# Substitutions in a nanobody against PqqD

The target is coenzyme PQQ synthesis protein D (PqqD) from Eubacteriales.

Target sequence: MREAKYKMFYAAGNYWIMSCDSSDEQYMTPIIINETGAVIWKYLSECNSLNETAQRLSDFYGITIEDAKADVSLFTDSLRKYGIKYI

Starting nanobody, numbered sequentially along the chain: DVQLVESGGGLVQPGGSLRLSCAASGRLFAFMDVGWFRQAPGKAREFVVAIDSDGNTADAVSLEGRFTISRDNAKNTVYLQINSLRPEDTAVYYCASVYNFFATVLVGEEDYDYWGQGTLVTVSS

Here is the predicted structure of the unmutated complex.
Amino acid sequence: MREAKYKMFYAAGNYWIMSCDSSDEQYMTPIIINETGAVIWKYLSECNSLNETAQRLSDFYGITIEDAKADVSLFTDSLRKYGIKYI
Amino acid sequence: DVQLVESGGGLVQPGGSLRLSCAASGRLFAFMDVGWFRQAPGKAREFVVAIDSDGNTADAVSLEGRFTISRDNAKNTVYLQINSLRPEDTAVYYCASVYNFFATVLVGEEDYDYWGQGTLVTVSS
Repeated sequence: MREAKYKMFYAAGNYWIMSCDSSDEQYMTPIIINETGAVIWKYLSECNSLNETAQRLSDFYGITIEDAKADVSLFTDSLRKYGIKYI
Repeated sequence: DVQLVESGGGLVQPGGSLRLSCAASGRLFAFMDVGWFRQAPGKAREFVVAIDSDGNTADAVSLEGRFTISRDNAKNTVYLQINSLRPEDTAVYYCASVYNFFATVLVGEEDYDYWGQGTLVTVSS
């Protein structure tokens, strides 16, 4: 199991993503994600695979597994825009 | 894919009001930001107003709050209310959308992936 480099927490009415490793050369300014992003992040951190993540998202929102897989992929691509390489 | 259809354009008198609609088709609207842009004859397309999936909005300061956006996720529809219309508001109005998982409302035309074909608003003197 890979240890998380990032954590999400709720503070001041927002969901925040921050780096956990202060020795990391890649500086990351904390970012604020929306509620939908927070749900996907939670499932990514709890599940062992992208397929499992997509299944839980599919069940939670009542969407097809194909749509959930697309949403997970869009989310992870968006995170890479901020330098966050999740999974 | 998302398809967007604008409606509600037309000819209006200066000082009047108009409501434009943007109907989305395809799958899930709730993860999307929607923005309105406009292009007047001979000018570059410019940002007007946008709304994110949480209902947060941003508008172009130069438009002095005359443009109000709202969304109805149950109908997959976004509305643009235009008040106190001026001749310089004459333009083709476009809605655009993008998936956005961050709490920043996107205002750049290059930030948006899906575009409607536009609806013409003409303000006569």

All structures and binding effects described here are computed predictions, and none has been measured.

## Phenylalanine 101 to serine

Q: The starting nanobody, our first parent sequence, has no reliable pose on the target, so the contacts of its CDR3 residue Phe101 are unknown. Should I prioritize phenylalanine 101 to serine when choosing which binders to make?

A: No, deprioritize it; predicted binding falls. The pose remains uncertain, so contacts cannot explain the loss, though serine gives up a large hydrophobic ring.

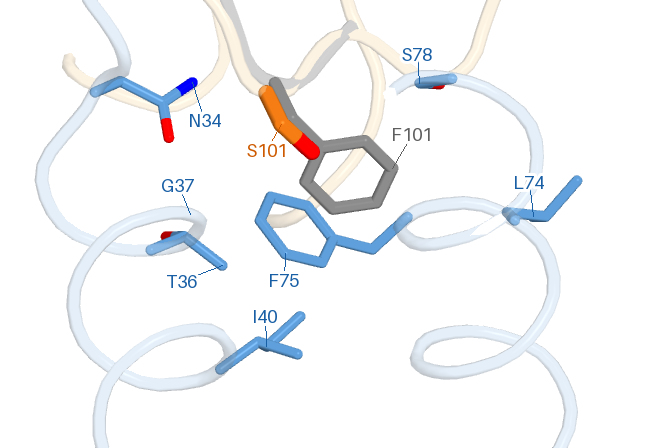
Phenylalanine 101 to serine, with the old side chain gray, the new one orange, and target residues including Asn34, Leu74 and Phe75 blue. Here and below, any dashes link polar atoms that lie close in one sampled model; the text counts only contacts that most of the models share.

## Arginine 27 to glutamate

Q: The binder's Arg27, in CDR1, has no established partners either. Following arginine 27 to glutamate, how does the variant compare with the parent sequence?

A: It is predicted to bind worse, again without a reliable pose. One possibility is that the target favors a positive charge here.

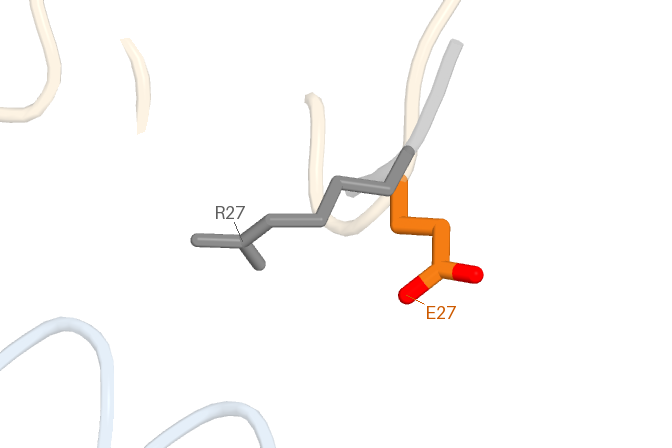
Arginine 27 to glutamate, with the old binder superimposed on the new pose and no target residue near enough to draw.

## Aspartate 54 to glutamate

Q: The binder's Asp54 lies in CDR2, its contacts unknown. Is aspartate 54 to glutamate a gain-of-affinity substitution?

A: No, predicted affinity is essentially unchanged, and the parent sequence stays. Glu54 rests against target Asn34 and hydrogen-bonds to the backbone of target Glu35. It also sits near that residue's negative charge, which may offset any benefit.

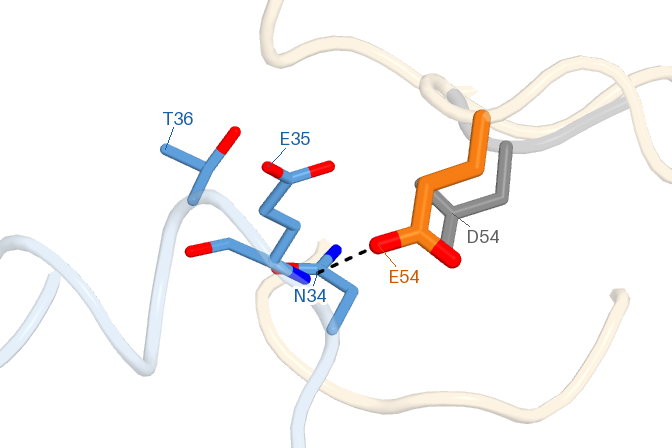
Aspartate 54 to glutamate, beside target Asn34, Glu35 and Thr36.

## Serine 53 to aspartate

Q: The binder's Ser53, also in CDR2, cannot be placed on the target. Is binding worse or better with serine 53 to aspartate?

A: Worse, in the prediction. No dependable pose emerges, so it is only a guess that extra negative charge near target Glu35 is unwelcome.

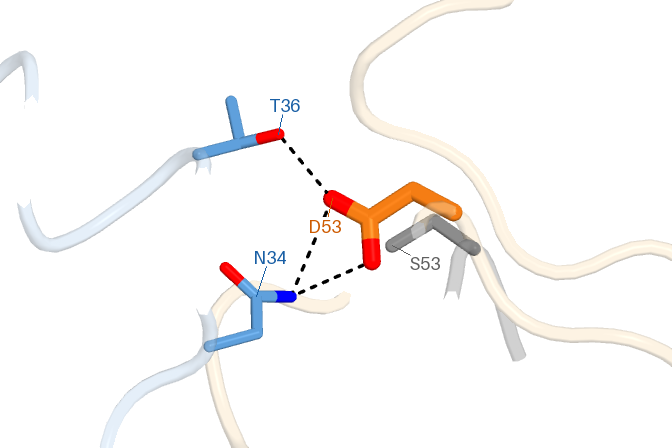
Serine 53 to aspartate, with target Asn34 and Thr36.

## Tyrosine 99 to tryptophan

Q: The binder's Tyr99, in CDR3, has no defined contacts. Should I prioritize tyrosine 99 to tryptophan?

A: There is no particular reason to; predicted binding is about the same. The larger aromatic side chain seems tolerated, but the pose stays unresolved.

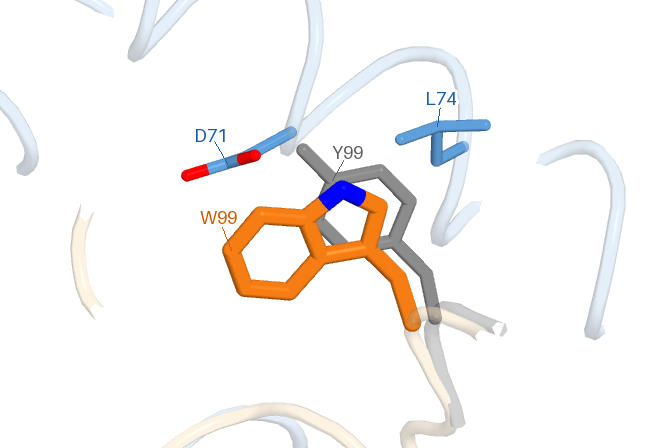
Tyrosine 99 to tryptophan, with target Asp71 and Leu74.

## Phenylalanine 101 to histidine

Q: The partners of the binder's Phe101 are still unknown. Following phenylalanine 101 to histidine, how does the variant compare with the parent sequence?

A: It is predicted to bind comparably and is not kept. Unlike serine, histidine retains a flat ring, which may matter, although neither variant has a trustworthy pose.

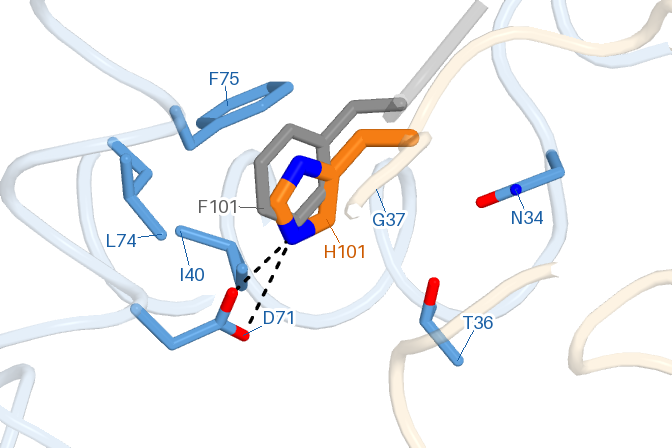
Phenylalanine 101 to histidine, with target residues including Thr36, Ile40, Leu74 and Phe75.

## Phenylalanine 102 to tyrosine

Q: The binder's Phe102, next along CDR3, also lacks assignable contacts. Is phenylalanine 102 to tyrosine a gain-of-affinity substitution?

A: Yes, predicted affinity improves, and this variant becomes the parent sequence. A defined pose appears, with Tyr102 lying against Ile31 and Ile33 on a target strand and Ser78 and Tyr82 on a target helix. It hydrogen-bonds to both the side chain and the backbone of that serine. The ring probably fills a hydrophobic patch while the added hydroxyl anchors it at a polar edge.

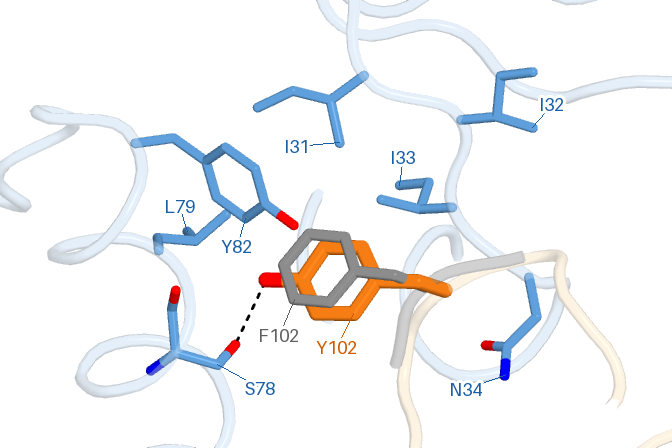
Phenylalanine 102 to tyrosine, with target residues including Ile31, Ile33, Ser78 and Tyr82.

## Threonine 104 to valine

Q: In the new parent sequence, CDR3 residue Thr104 makes no lasting contact with the target. Is binding worse or better with threonine 104 to valine?

A: Neither; predicted binding barely changes, and threonine stays. Val104 does not engage the target either, which likely explains the indifference. The binder's Asp54 loses its packing and hydrogen bond with target Glu35 at no evident cost.

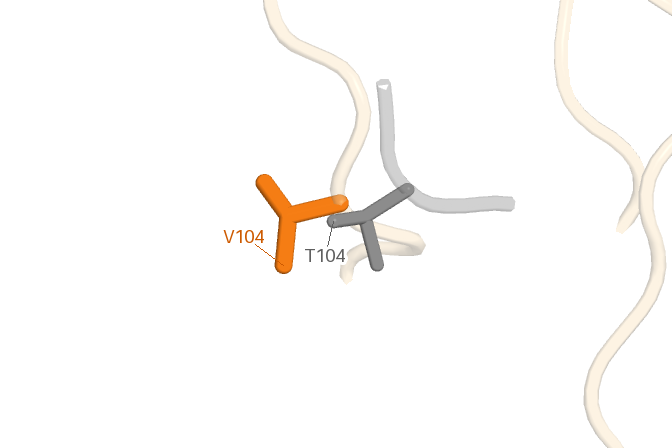
Threonine 104 to valine, with no target residue near enough to draw.

## Phenylalanine 101 to threonine

Q: The binder's Phe101 now nestles among Thr36, Gly37, Ile40, Leu74 and Phe75 on the target's helices, and its backbone hydrogen-bonds to that of target Asn34. Should I prioritize phenylalanine 101 to threonine?

A: No, deprioritize it; predicted binding falls sharply, and the pose becomes unreliable. Like serine, threonine is probably too small and polar to fill this largely hydrophobic pocket.

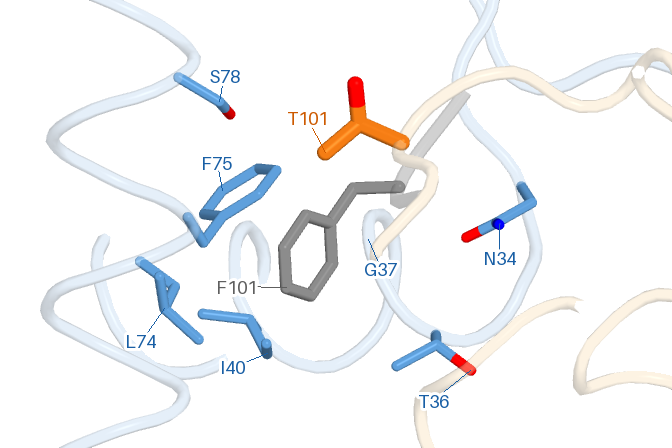
Phenylalanine 101 to threonine, superimposed on the parent's pose, with target residues including Gly37, Ile40, Leu74 and Phe75.

## Leucine 28 to histidine

Q: The binder's Leu28, in CDR1, only grazes target Asp67. Following leucine 28 to histidine, how does the variant compare with the parent sequence?

A: It is predicted to bind much better and becomes the parent sequence. His28 packs against target Ile63, Asp67 and Asp71 and hydrogen-bonds to Asp71. A ring that can donate a hydrogen bond plausibly suits this acidic surface better than leucine, which offers a carboxylate no partner. Elsewhere, the binder's Phe101 gains contact with target Asp71, while its Tyr102 loses the bond to the backbone of target Ser78.

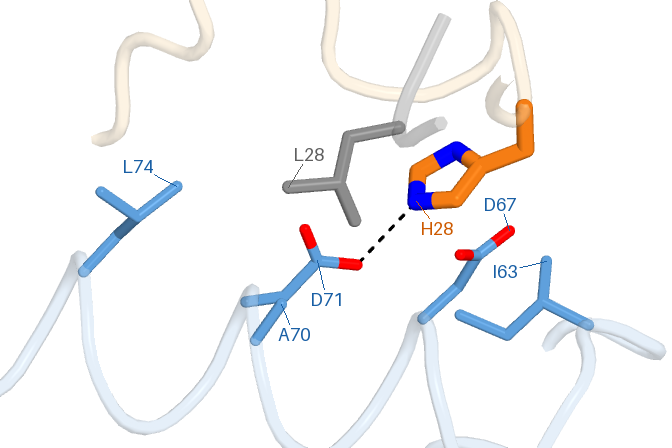
Leucine 28 to histidine, with target residues including Ile63, Asp67 and Asp71.

## Phenylalanine 31 to leucine

Q: The binder's Phe31, in CDR1, contacts target Thr36, Leu57, Tyr61, Ile63 and Asp71. Is phenylalanine 31 to leucine a gain-of-affinity substitution?

A: No, it greatly reduces predicted affinity. Leu31 keeps target Thr36, Tyr61 and Asp71 but misses Leu57 and Ile63, and the binder's Phe101 loses touch with target Asp71. Being hydrophobic is apparently not enough here: the site seems to need the ring's reach and breadth.

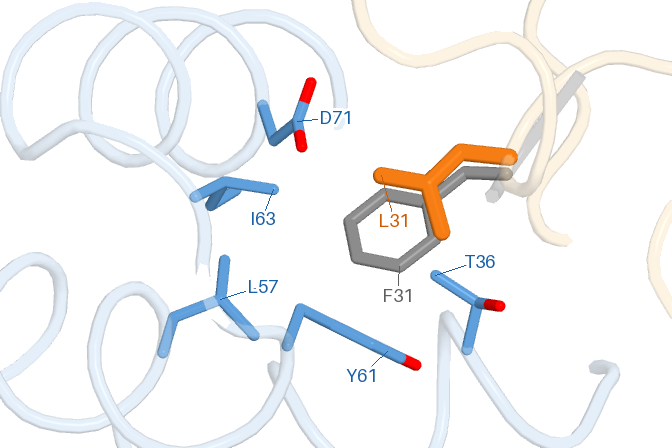
Phenylalanine 31 to leucine, with target Thr36, Leu57, Tyr61, Ile63 and Asp71.

## Tyrosine 102 to histidine

Q: The binder's Tyr102 lies against target Ile31, Ile33, Ser78 and Tyr82 and hydrogen-bonds to Ser78. Is binding worse or better with tyrosine 102 to histidine?

A: Much worse, as modelled. His102 still touches target Tyr82 and bonds to the backbone of target Ile32, but leaves Ile31, Ile33 and Ser78. CDR1 is affected too: Arg27 gains contact with target Ala70, while His28 and Phe31 lose some packing. The smaller, more polar ring probably cannot span the patch that tyrosine covers.

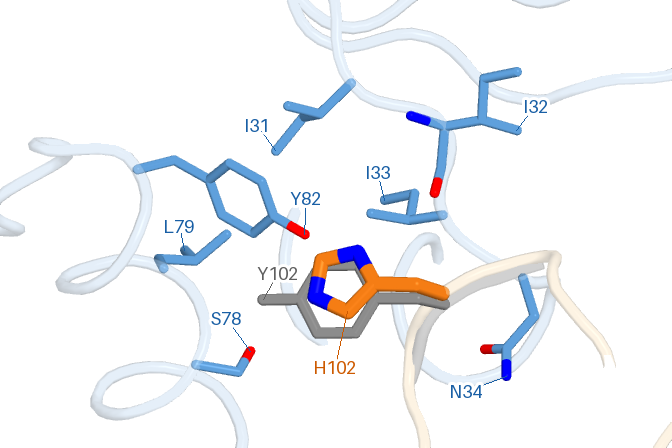
Tyrosine 102 to histidine, with target residues including Ile32, Ile33, Ser78 and Tyr82.

## Arginine 27 to serine

Q: The binder's Arg27 now forms salt bridges with target Asp67 and Asp71. Should I prioritize arginine 27 to serine?

A: No, deprioritize it; predicted binding drops steeply. Ser27 touches target Ile63 and hydrogen-bonds to target Asp67. The binder's His28 also bonds to that aspartate but leaves target Ile63, and its Phe101 loses target Asp71. Neutral hydrogen bonds seem a poor replacement for charge pairing, a reading that also fits the earlier loss with glutamate.

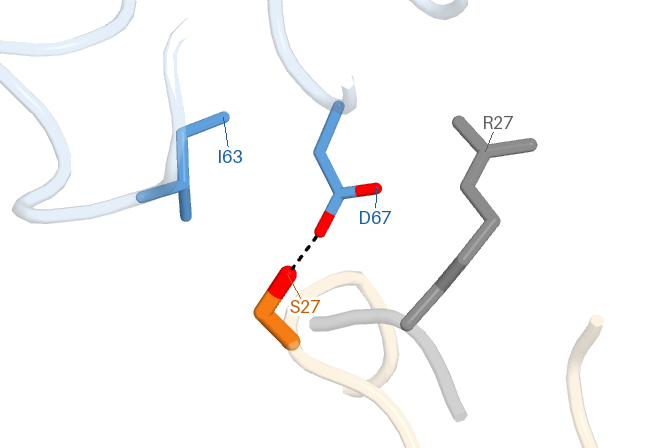
Arginine 27 to serine, with the old binder superimposed on the new pose, beside target Ile63 and Asp67.

## Tyrosine 102 to aspartate

Q: The binder's Tyr102 spans from target Ile31 and Ile33 to Ser78 and Tyr82. Following tyrosine 102 to aspartate, how does the variant compare with the parent sequence?

A: It is predicted to bind far worse, with no dependable pose. Aspartate removes the ring and would put a charge against hydrophobic side chains, and either change could account for the loss.

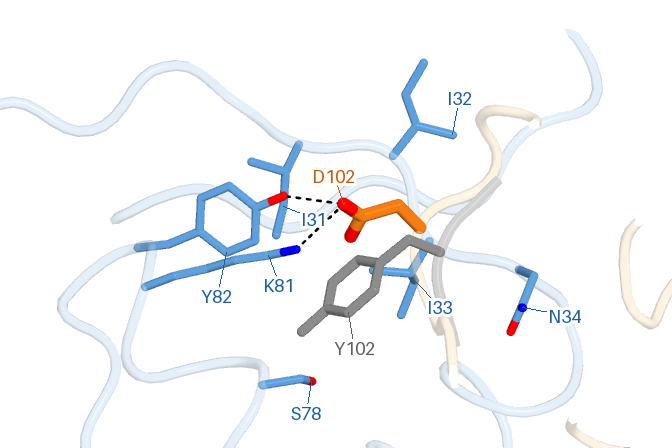
Tyrosine 102 to aspartate, with target residues including Ile31, Ile33, Ser78 and Tyr82.

## Phenylalanine 101 to isoleucine

Q: The binder's Phe101 sits among target Thr36, Gly37, Ile40, Asp71, Leu74 and Phe75, its backbone bonded to target Asn34. Is phenylalanine 101 to isoleucine a gain-of-affinity substitution?

A: No, predicted affinity falls a long way, and the pose is again uncertain. Isoleucine is hydrophobic but shorter, and it branches close to the backbone. The pocket probably favors a flat ring, since only histidine matched phenylalanine, though that comparison lacked a reliable pose.

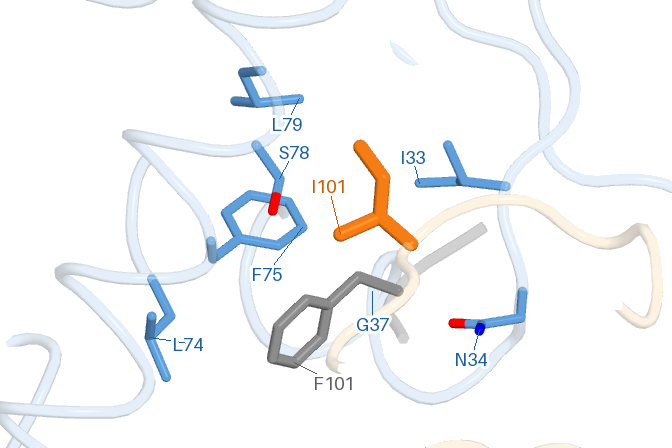
Phenylalanine 101 to isoleucine, with target residues including Asn34, Gly37, Leu74 and Phe75.

## Tyrosine 99 to leucine

Q: The binder's Tyr99 rests on target Leu74. Is binding worse or better with tyrosine 99 to leucine?

A: Worse, according to the prediction. Leu99 contacts target Asp71 instead. The binder's Arg27 gains a hydrogen bond to the backbone of target Asp67, but its Phe31 loses target Thr36, Leu57 and Ile63. An aromatic residue at 99 may help keep CDR1 seated, consistent with the earlier tolerance of tryptophan.

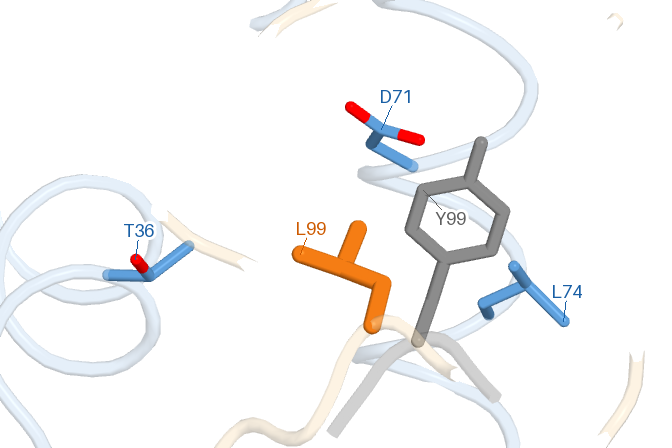
Tyrosine 99 to leucine, with target Thr36, Asp71 and Leu74.

## Aspartate 54 to tyrosine

Q: The binder's Asp54 lies near target Glu35, which is also negatively charged. Should I prioritize aspartate 54 to tyrosine?

A: Yes, prioritize it; predicted binding rises, and this variant becomes the parent sequence. Tyr54 lies against target Asn34 and Glu35 and hydrogen-bonds to the backbone and side chain of target Thr36, although the binder's Phe31 loses target Leu57. The gain likely comes from relieving repulsion, which glutamate could not do, while adding a ring to pack.

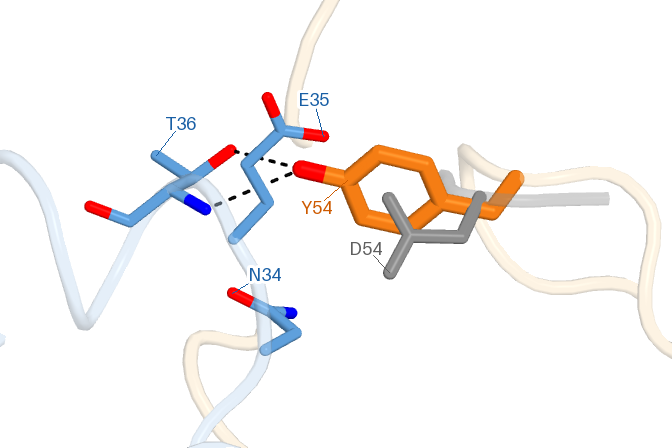
Aspartate 54 to tyrosine, beside target Asn34, Glu35 and Thr36.

## Tyrosine 54 to histidine

Q: The binder's Tyr54 covers target Asn34 and Glu35 and bonds to target Thr36. Following tyrosine 54 to histidine, how does the variant compare with the parent sequence?

A: It is predicted to bind comparably, so tyrosine stays. His54 keeps the packing on target Asn34 and Glu35 without the bonds to Thr36. This suggests that those bonds matter less than having a ring free of negative charge.

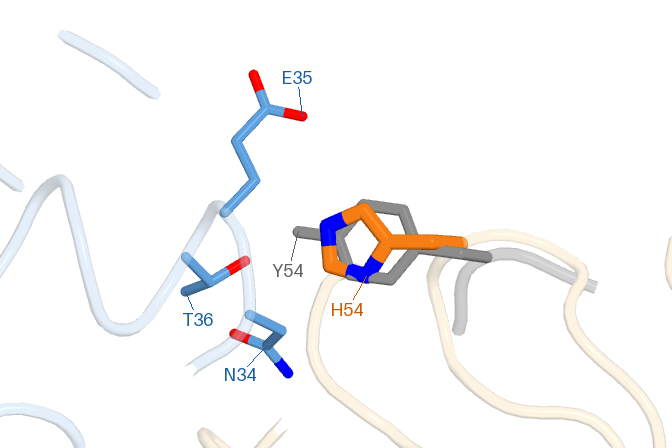
Tyrosine 54 to histidine, beside target Asn34, Glu35 and Thr36.

## The resulting design

The best design carries phenylalanine 102 to tyrosine, leucine 28 to histidine and aspartate 54 to tyrosine. It is predicted to bind far better than the starting nanobody, and its modelled interface is well defined.

Final sequence: DVQLVESGGGLVQPGGSLRLSCAASGRHFAFMDVGWFRQAPGKAREFVVAIDSYGNTADAVSLEGRFTISRDNAKNTVYLQINSLRPEDTAVYYCASVYNFYATVLVGEEDYDYWGQGTLVTVSS

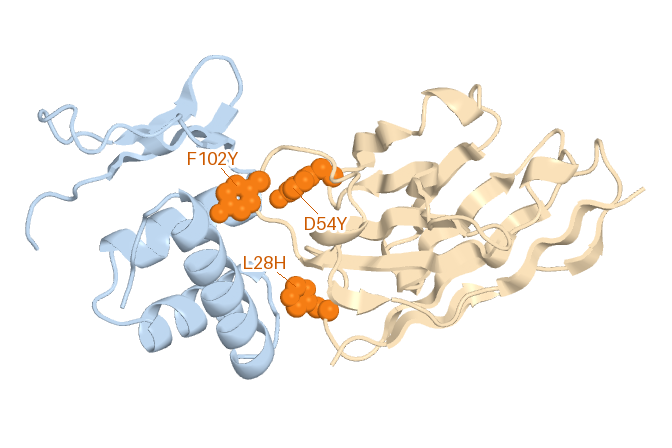
The final complex, with the target pale blue, the binder pale orange, and side chains that differ from the start as orange spheres.

## What the predictions favor against PqqD

In CDR3, the predictions favor phenylalanine at 101 for the pocket between the target's helices, and tyrosine at 102 to reach from target Ile31 and Ile33 to Ser78 and Tyr82. An aromatic residue at 99 covers target Leu74. Backbone hydrogen bonds from the binder's Asn100 and Phe101 to target Asn34, and from its Ala103 to target Ile32, hold the loop in place.

In CDR1, they favor a positive charge at 27 and a hydrogen-bonding histidine at 28, both facing target Asp67 and Asp71, with phenylalanine at 31 against target Tyr61 and Ile63. In CDR2, tyrosine or histidine at 54 suits the surface around target Glu35.

They argue against acidic residues at binder positions 27, 53, 54 and 102, against serine at 27, and against histidine at 102. They also disfavor trading the rings at 31, 99 and 101 for smaller nonaromatic side chains, even hydrophobic ones.